Side-chain replacements in a minibinder designed against TsaE

The target was the bacterial tRNA threonylcarbamoyladenosine biosynthesis protein TsaE.

Target sequence: MTNIDDYIGREIETGSENETKALGREIVGMLGEGSVVALVGELGAGKTVFIKGMAEGLGIKDLVSSPSFIIVNFYLGRLPLAHLDLYRLSEIDAISDGIYEYLLEDGITAVEWADRAPSIIPDEAIKIEIEVKGVNKRLIRISIW

Starting minibinder sequence: MKKVVKSYNVKTKKGKRILYQDENGQFFILLSDVDPEEYFDVEDDRVFSGSLKDVLKYLREEQ

Structure prediction before any mutation:
Amino acid sequence: MTNIDDYIGREIETGSENETKALGREIVGMLGEGSVVALVGELGAGKTVFIKGMAEGLGIKDLVSSPSFIIVNFYLGRLPLAHLDLYRLSEIDAISDGIYEYLLEDGITAVEWADRAPSIIPDEAIKIEIEVKGVNKRLIRISIW
Amino acid sequence: MKKVVKSYNVKTKKGKRILYQDENGQFFILLSDVDPEEYFDVEDDRVFSGSLKDVLKYLREEQ
Repeated sequence: MTNIDDYIGREIETGSENETKALGREIVGMLGEGSVVALVGELGAGKTVFIKGMAEGLGIKDLVSSPSFIIVNFYLGRLPLAHLDLYRLSEIDAISDGIYEYLLEDGITAVEWADRAPSIIPDEAIKIEIEVKGVNKRLIRISIW
Repeated sequence: MKKVVKSYNVKTKKGKRILYQDENGQFFILLSDVDPEEYFDVEDDRVFSGSLKDVLKYLREEQ
């Protein structure tokens, strides 16, 4: 499997944090410069765990944590990673704070709580929706924003 | 001289770097031990300035 298009429309169950992380690692391996990954799901669903997997797939060894109060963290791996968390923002606030500037042309951008400001997410972004199905069980839906 | 209005952490293989943003939206990093609270000219050889893309590319190549 060598193309992200094979994942579009799929629903994938994961049974652990390690499995969710592994999916993030796999997905980022199929993405190129300028790709945006828009994550939606309830608090604690595994959005940051998925992004940690993406970071691993980029060779980033740093501890990735949600930047919720800071809005964005940058990491350098084989491609730069911008990790945005829109939890505390309205769409108007995201626009006025210049969030568009953090969308990387030469890297990967991962946006937690992307549904807080849907208009800043590019139409071609990969949507990752994570639904809690049990203590360690998640249903992950992959689509185009 | 540039006036710093925001700063960001960039985590690299060599450690943390600080990325600064001026009042015009330009980004820059420090190439030596200078005070980021000082105003900098765009041509100051103690800083590297540009777009977010330019500065992140510079840091990747520095690694």

The structures and outcomes described here are all computed predictions, with no measured affinity behind them.

We began with Tyr8Phe, in the binder's first strand, and predicted affinity increased. Tyr8 had rested against target Val72, Phe74 and Tyr102 and hydrogen bonded to Tyr102. Phenylalanine kept the packing without the hydroxyl, while binder Lys6 gained a hydrogen bond to target Tyr102 and binder Phe27 settled against it. This largely nonpolar patch apparently had more use for the ring than for its polar tip. The variant became the parent, the design on which further replacements were made.

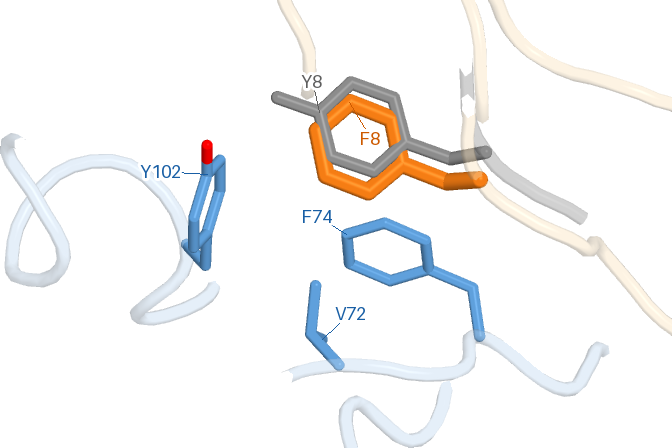
Tyr8Phe beside target Val72, Phe74 and Tyr102, with the old side chain in gray, the new one in orange and target residues in blue. Throughout, dashed lines are the polar contacts of just the one model drawn; the discussion ignores those that don't recur across predictions.

Next door, Asn9Gly was inferior to the parent by the score. Asn9 had made a backbone-to-backbone hydrogen bond with target Phe74, pairing a binder strand with a target strand, and with glycine the complex could not be placed reliably. Glycine can form the same bond, so the likelier problem was its flexibility, which tends to destabilize a strand.

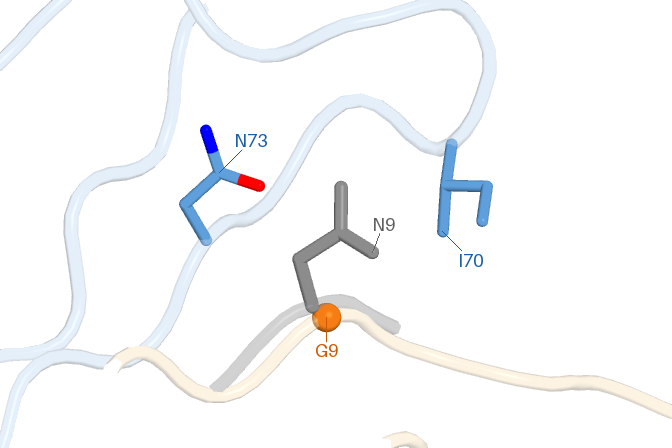
Asn9Gly with target Ile70 and Asn73.

In the binder's helix, Leu56Phe decreased predicted affinity. Leucine had lain against target Phe74 and Leu104; phenylalanine kept both and also reached Pro80. The contacts do not explain the decline, though a broad, rigid ring may have fitted the space less comfortably.

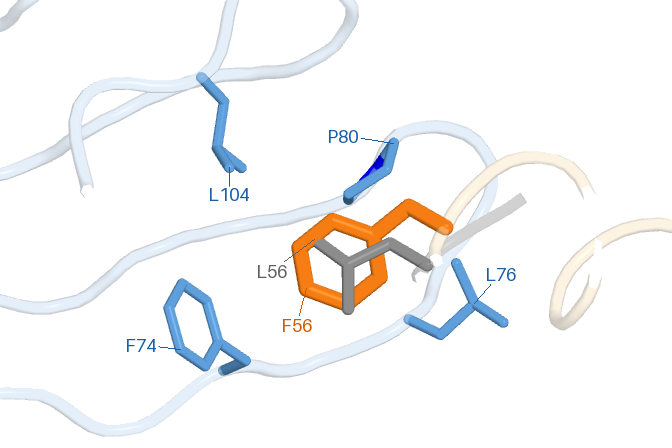
Leu56Phe among target Phe74, Leu76, Pro80 and Leu104.

The variant Leu19Pro/Phe27His/Arg60Gly was far inferior by the score, and no dependable binding arrangement emerged. In the parent, Leu19 in the second strand touched target Phe74, and Phe27 in the third touched target Tyr102. Arg60, in the helix, lay against target Leu76 and Pro80 and hydrogen bonded to the backbone of Arg78. Proline disrupts strands, histidine is more polar than phenylalanine, and glycine weakens helices, so any of the three could have contributed.

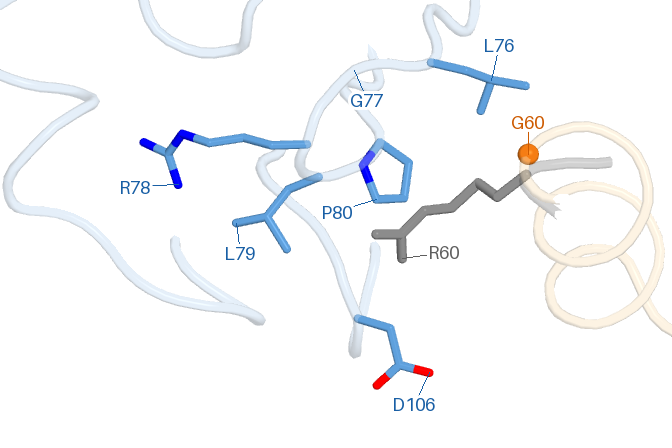
Arg60Gly with target Leu76, Gly77, Arg78, Leu79, Pro80 and Asp106.

With Lys6Gln/Arg60Lys, predicted affinity decreased. In the first strand, Gln6 preserved the hydrogen bond to target Tyr102 but lost the one to the backbone of Asp97. Lys60 bonded to the backbone of target Gly77 instead of Arg78 and gave up the packing on Leu76 and Pro80. Binder Gln21 gained a hydrogen bond to target Tyr102, which evidently did not compensate. The cost could not be divided between the two replacements.

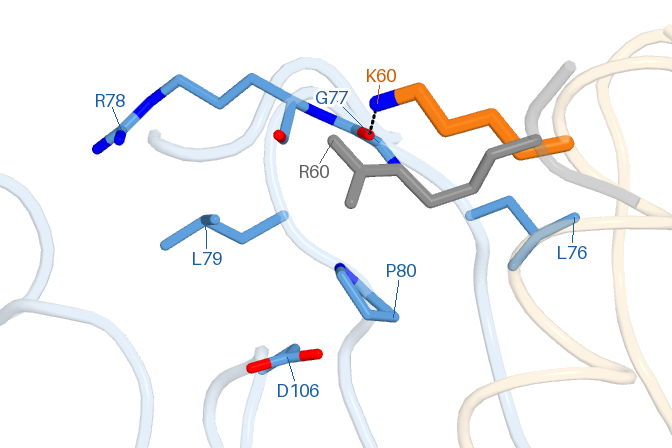
Arg60Lys with target Leu76, Gly77, Arg78, Leu79, Pro80 and Asp106.

Phe8Trp/Leu52Phe/Leu56Ile brought a large decrease in predicted affinity and left the binder's placement uncertain. All three original residues had pressed on target Phe74, with Phe8 and the helical Leu52 also meeting Tyr102, and both leucines meeting Leu104. Enlarging two side chains and shifting the branch point of another may have overcrowded this shared cluster.

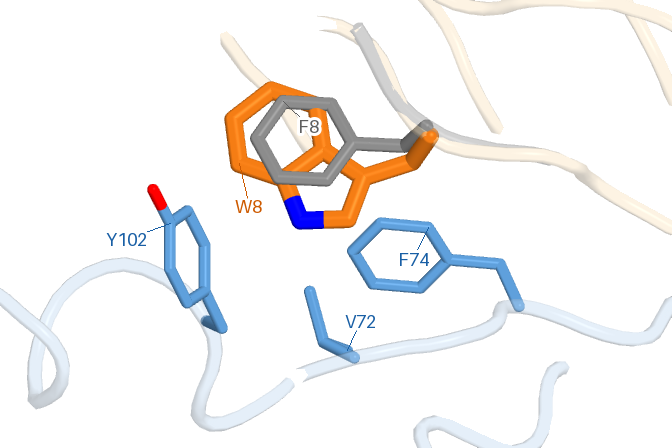
Phe8Trp with target Val72, Phe74 and Tyr102, the variant laid onto the earlier design's pose.

Leu52Phe was then made alone, and it too was far inferior by the score. Where leucine had nestled among target Phe74, Tyr102 and Leu104, phenylalanine gave no trustworthy model of the complex. The site probably lacked room for a ring. Since this replacement was enough for a large loss, the preceding variant said little about Trp8 or Ile56.

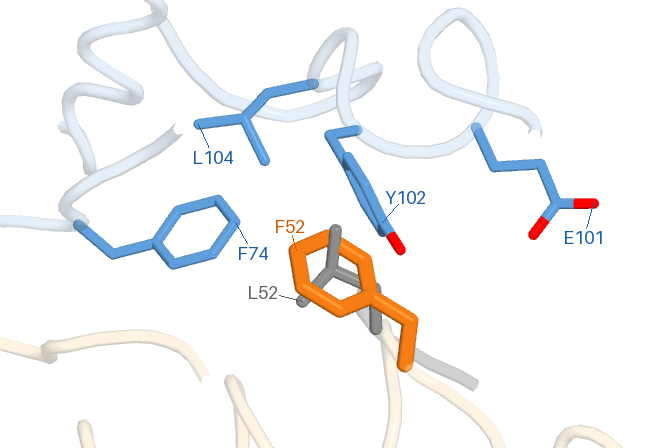
Leu52Phe with target Phe74, Glu101, Tyr102 and Leu104.

Predicted affinity decreased with Phe8Leu/Phe27Met/Lys53Arg. Leu8 still met target Phe74 and Tyr102 but fell short of Val72, and Met27 did not maintain the contact with Tyr102. In the helix, Lys53 had touched target Asp106; arginine did likewise and formed salt bridges to Glu105 and Asp106. Elsewhere, binder Gln21 lost its hydrogen bond to target Glu101, and binder Leu52 lost touch with target Leu104. Thinner nonpolar packing plausibly outweighed the salt bridges, although no replacement was isolated.

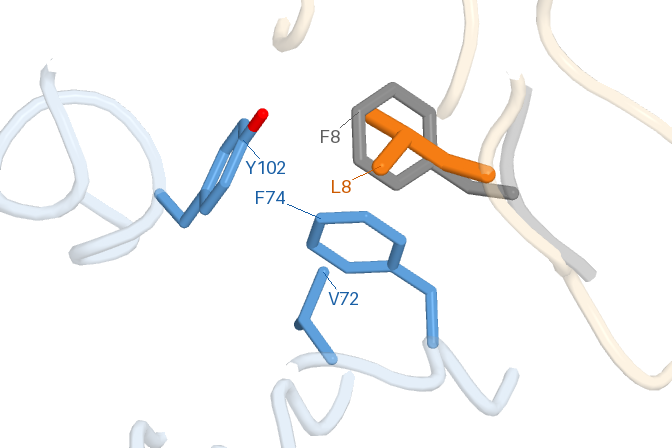
Phe8Leu beside target Val72, Phe74 and Tyr102.

Back in the first strand, Lys11Phe was superior by the score. Lysine had lain along target Asp62 and Tyr75 while its backbone hydrogen bonded to those of Phe74 and Leu76. Phenylalanine retained all of this and extended the packing to Asn73. A flat ring, well suited to a strand, probably covered this surface better than a flexible charged chain, even with an aspartate nearby. This variant became the parent.

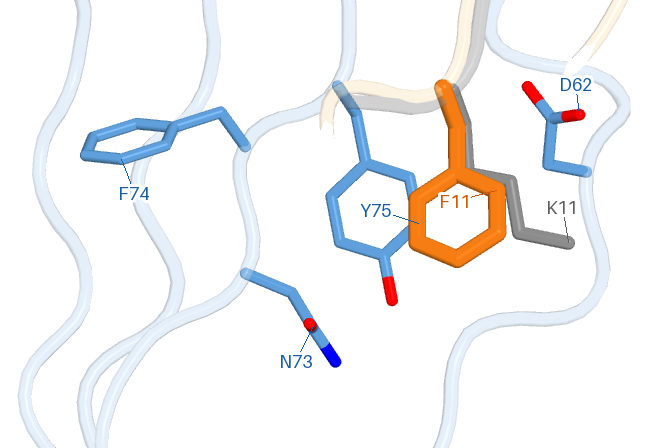
Lys11Phe with target Asp62, Asn73, Phe74 and Tyr75.

Lys53Asp/Leu59Met, both in the helix, increased predicted affinity. In this parent, Lys53 had formed salt bridges with target Glu105 and Asp106 and packed against the latter. Asp53 instead tucked against Leu104, Glu105 and Asp106 and hydrogen bonded to the backbone of both acidic residues, despite sitting close to their like charges. Met59, like the leucine before it, only grazed target Leu76, while binder Leu56 picked up packing on target Leu76, Pro80 and Leu104.

A short carboxylate can accept hydrogen bonds from a loop's backbone amides, and that fit may have mattered more than charge pairing. The two replacements were not separated, however, and both were carried forward.

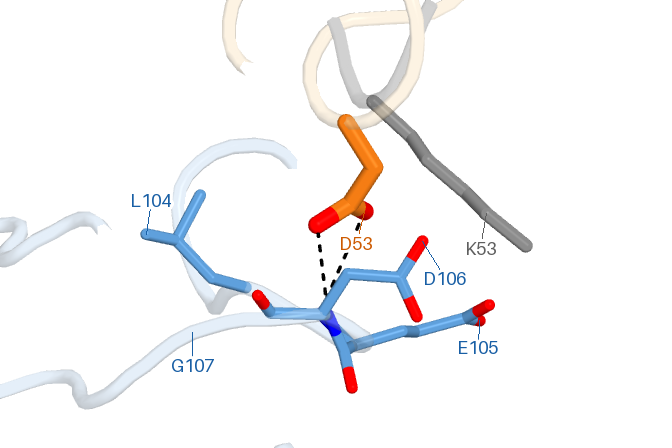
Lys53Asp at target Leu104, Glu105, Asp106 and Gly107.

Arg60Gln left predicted affinity essentially unchanged. Glutamine preserved arginine's packing on target Pro80 and its hydrogen bond to the backbone of Arg78, and added one to the backbone of Gly77. Positive charge therefore seemed dispensable here, and the extra bond brought no evident benefit. The parent kept its arginine.

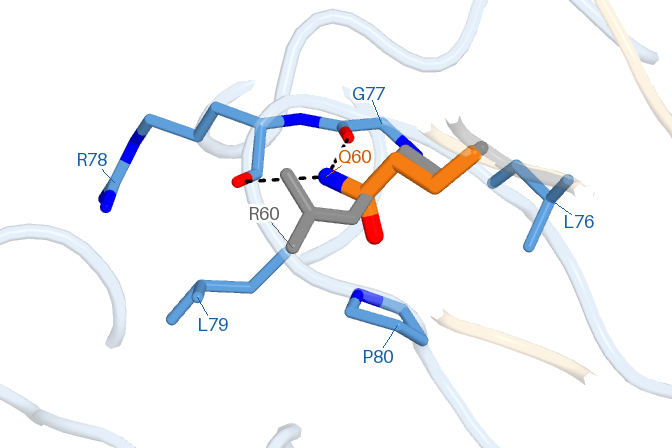
Arg60Gln with target Leu76, Gly77, Arg78, Leu79 and Pro80.

The Leu52Met variant was inferior by the score. Methionine reached the same target residues as leucine, Phe74, Tyr102 and Leu104, but binder Leu56 lost contact with target Leu76. Taken with the phenylalanine result, this suggested that the site favored leucine's compact, branched shape, and that being nonpolar was not enough.

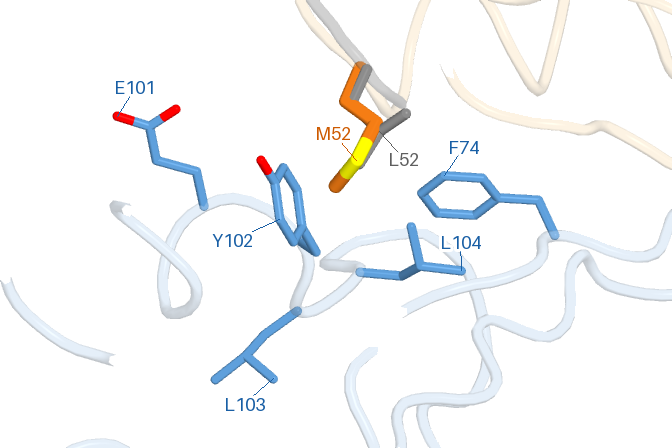
Leu52Met with target Phe74, Glu101, Tyr102, Leu103 and Leu104.

For Asn9Glu/Thr12Gln/Asp53Arg, predicted affinity decreased. Glu9 maintained the backbone bond to target Phe74, and Gln12, in the loop after the first strand, touched target Leu76 as threonine had. Arg53 packed and formed a salt bridge with target Asp106, but surrendered aspartate's backbone hydrogen bonds and its packing on Leu104 and Glu105. Binder Leu56 also came away from target Leu76, Pro80 and Leu104. This was consistent with a short side chain at 53 letting the helix sit closer, though the other replacements may have shared the blame.

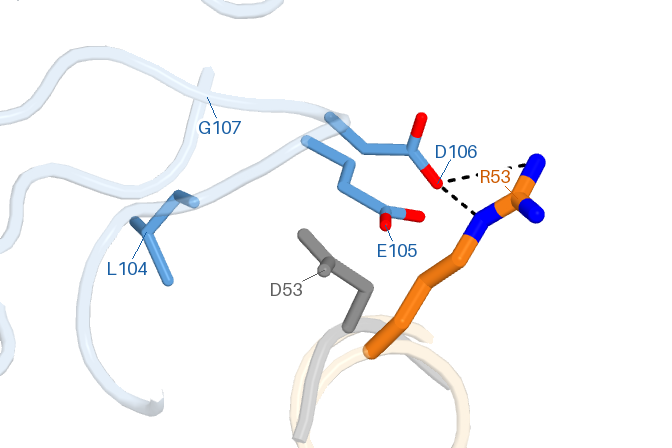
Asp53Arg at target Leu104, Glu105, Asp106 and Gly107.

Glu23Ser/Phe48Lys/Arg60Leu proved superior by the score. Binder positions 23, in a loop, and 48, in the fourth strand, had no lasting contact with the target before or after. Leu60 kept the packing on target Pro80 without arginine's hydrogen bond to the Arg78 backbone, and binder Leu56 lost its touch on target Leu76. The contacts offer no clear reason for the gain. Leucine suits both a helix and a proline's nonpolar ring, but the other replacements could have acted through the binder's fold or charge. All three passed into the new parent.

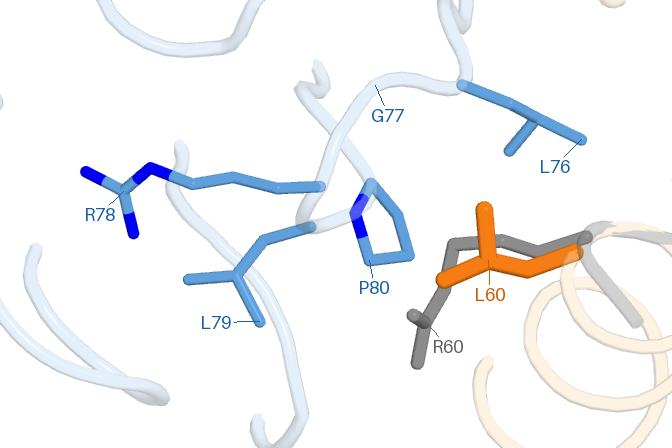
Arg60Leu with target Leu76, Gly77, Arg78, Leu79 and Pro80.

Asp33Gly/Ser51Thr decreased predicted affinity. Both positions lay in binder loops and neither engaged the target steadily, with old or new side chains. Binder Asn9 even gained a hydrogen bond to target Asn73. With no lost contact to explain the result, one possibility was altered loop behavior, particularly at position 51, just ahead of the interface residues Leu52 and Asp53.

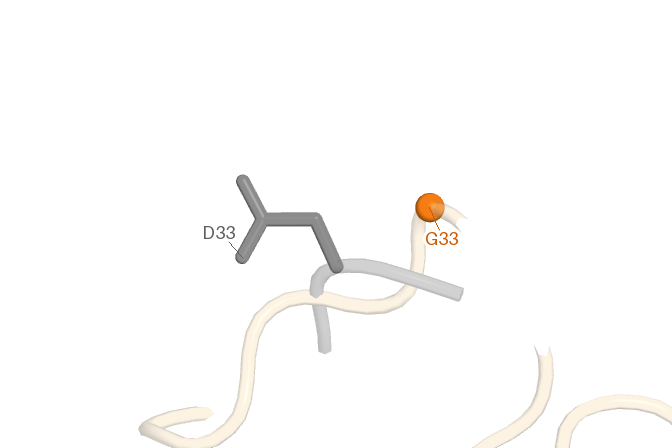
Asp33Gly, with no target residue close enough to be drawn.

Asn24Glu/Val47Glu, in a loop and the fourth strand, was inferior by the score. Neither position made consistent contact with the target in either form. Binder Leu60 gained packing on target Leu76 and binder Gln63 a hydrogen bond to its backbone, so the contacts again left the decline unexplained. Losing a strand-favoring valine, or adding negative charge opposite a partly acidic surface, might have been responsible.

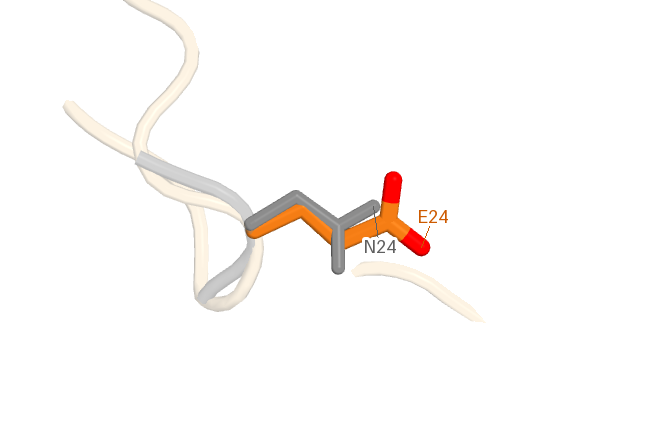
Asn24Glu, with no target residue close enough to be drawn.

Leu52Phe was revisited in this parent, and predicted affinity decreased sharply. This time the complex could be modelled, with the ring against leucine's partners, target Phe74, Tyr102 and Leu104. Around it, binder Leu19, Gln21 and Asp53 lost their respective contacts with target Phe74, Glu101 and Leu104. Peripheral gains, from binder Asn9 to target Asn73 and binder Gln63 to target Leu76, did not make up for this. The ring seemed to fit only by prying its neighbors away.

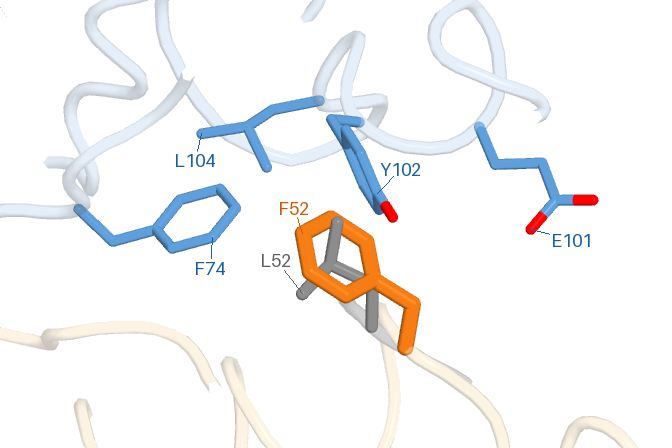
Leu52Phe in the later parent, with target Phe74, Glu101, Tyr102 and Leu104.

Gln21Leu/Gln26Glu was about level with the parent by the score. In the second strand, Leu21 lost glutamine's hydrogen bond to target Glu101 and found no stable contact in its place. Position 26, in the third strand, stayed uninvolved. The bond was probably worth little, as is common where water competes, unless the replacements offset each other. The parent was retained.

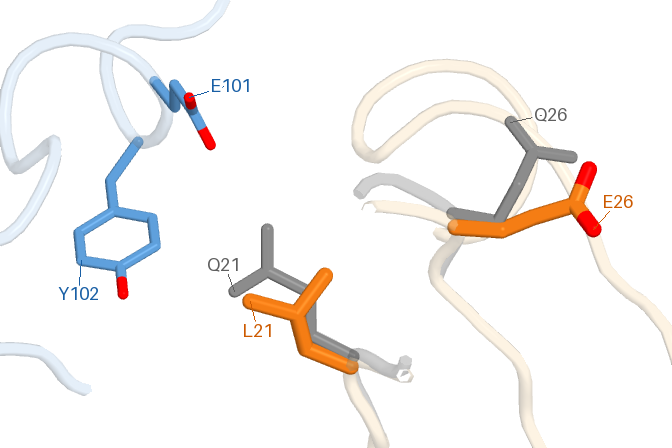
Gln21Leu/Gln26Glu with target Glu101 and Tyr102.

The best design overall therefore carried Tyr8Phe/Lys11Phe/Glu23Ser/Phe48Lys/Lys53Asp/Leu59Met/Arg60Leu. It was far superior to the starting design by the score, and its interface was predicted with confidence.

Final sequence: MKKVVKSFNVFTKKGKRILYQDSNGQFFILLSDVDPEEYFDVEDDRVKSGSLDDVLKYMLEEQ

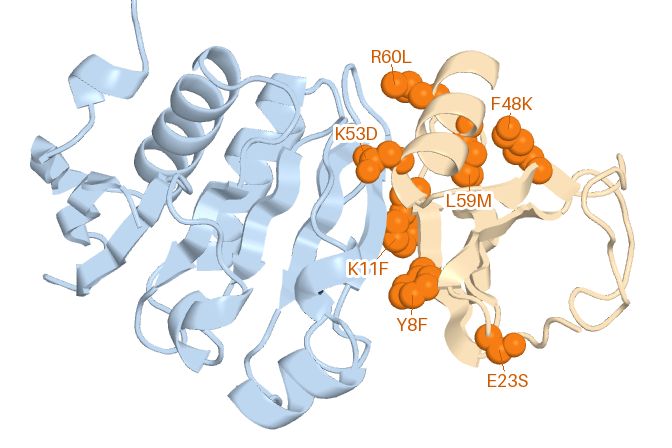
The whole final complex, with the target in pale blue, the binder in pale orange and side chains that differ from the start as orange spheres.

Taken together, the predictions favored a binder that paired a strand with TsaE and packed closely around target Phe74. Binder positions 9 and 11 supplied the backbone bonds to target Phe74 and Leu76, with phenylalanine preferred to lysine at 11 for covering target Asn73 and Tyr75. The nonpolar center was best served by phenylalanine at 8 and leucine at 52 and 56, supported by binder Val10, Leu19 and Phe27, against target Val72, Phe74, Tyr102 and Leu104.

At the edges, binder Lys6 hydrogen bonded to target Tyr102 and the Asp97 backbone. The favored designs had a short aspartate at 53, bonded to the backbone of target Glu105 and Asp106, and a side chain at 60 that reached target Pro80, with no need for positive charge. The support for Asp53 and Leu60 came only from combined replacements.

The predictions argued against a ring at binder position 52 above all, and also against methionine there, phenylalanine at 56 and glycine in the pairing strand. Added salt bridges and peripheral hydrogen bonds were poor guides to predicted affinity, and were best not pursued at the expense of a snug nonpolar center.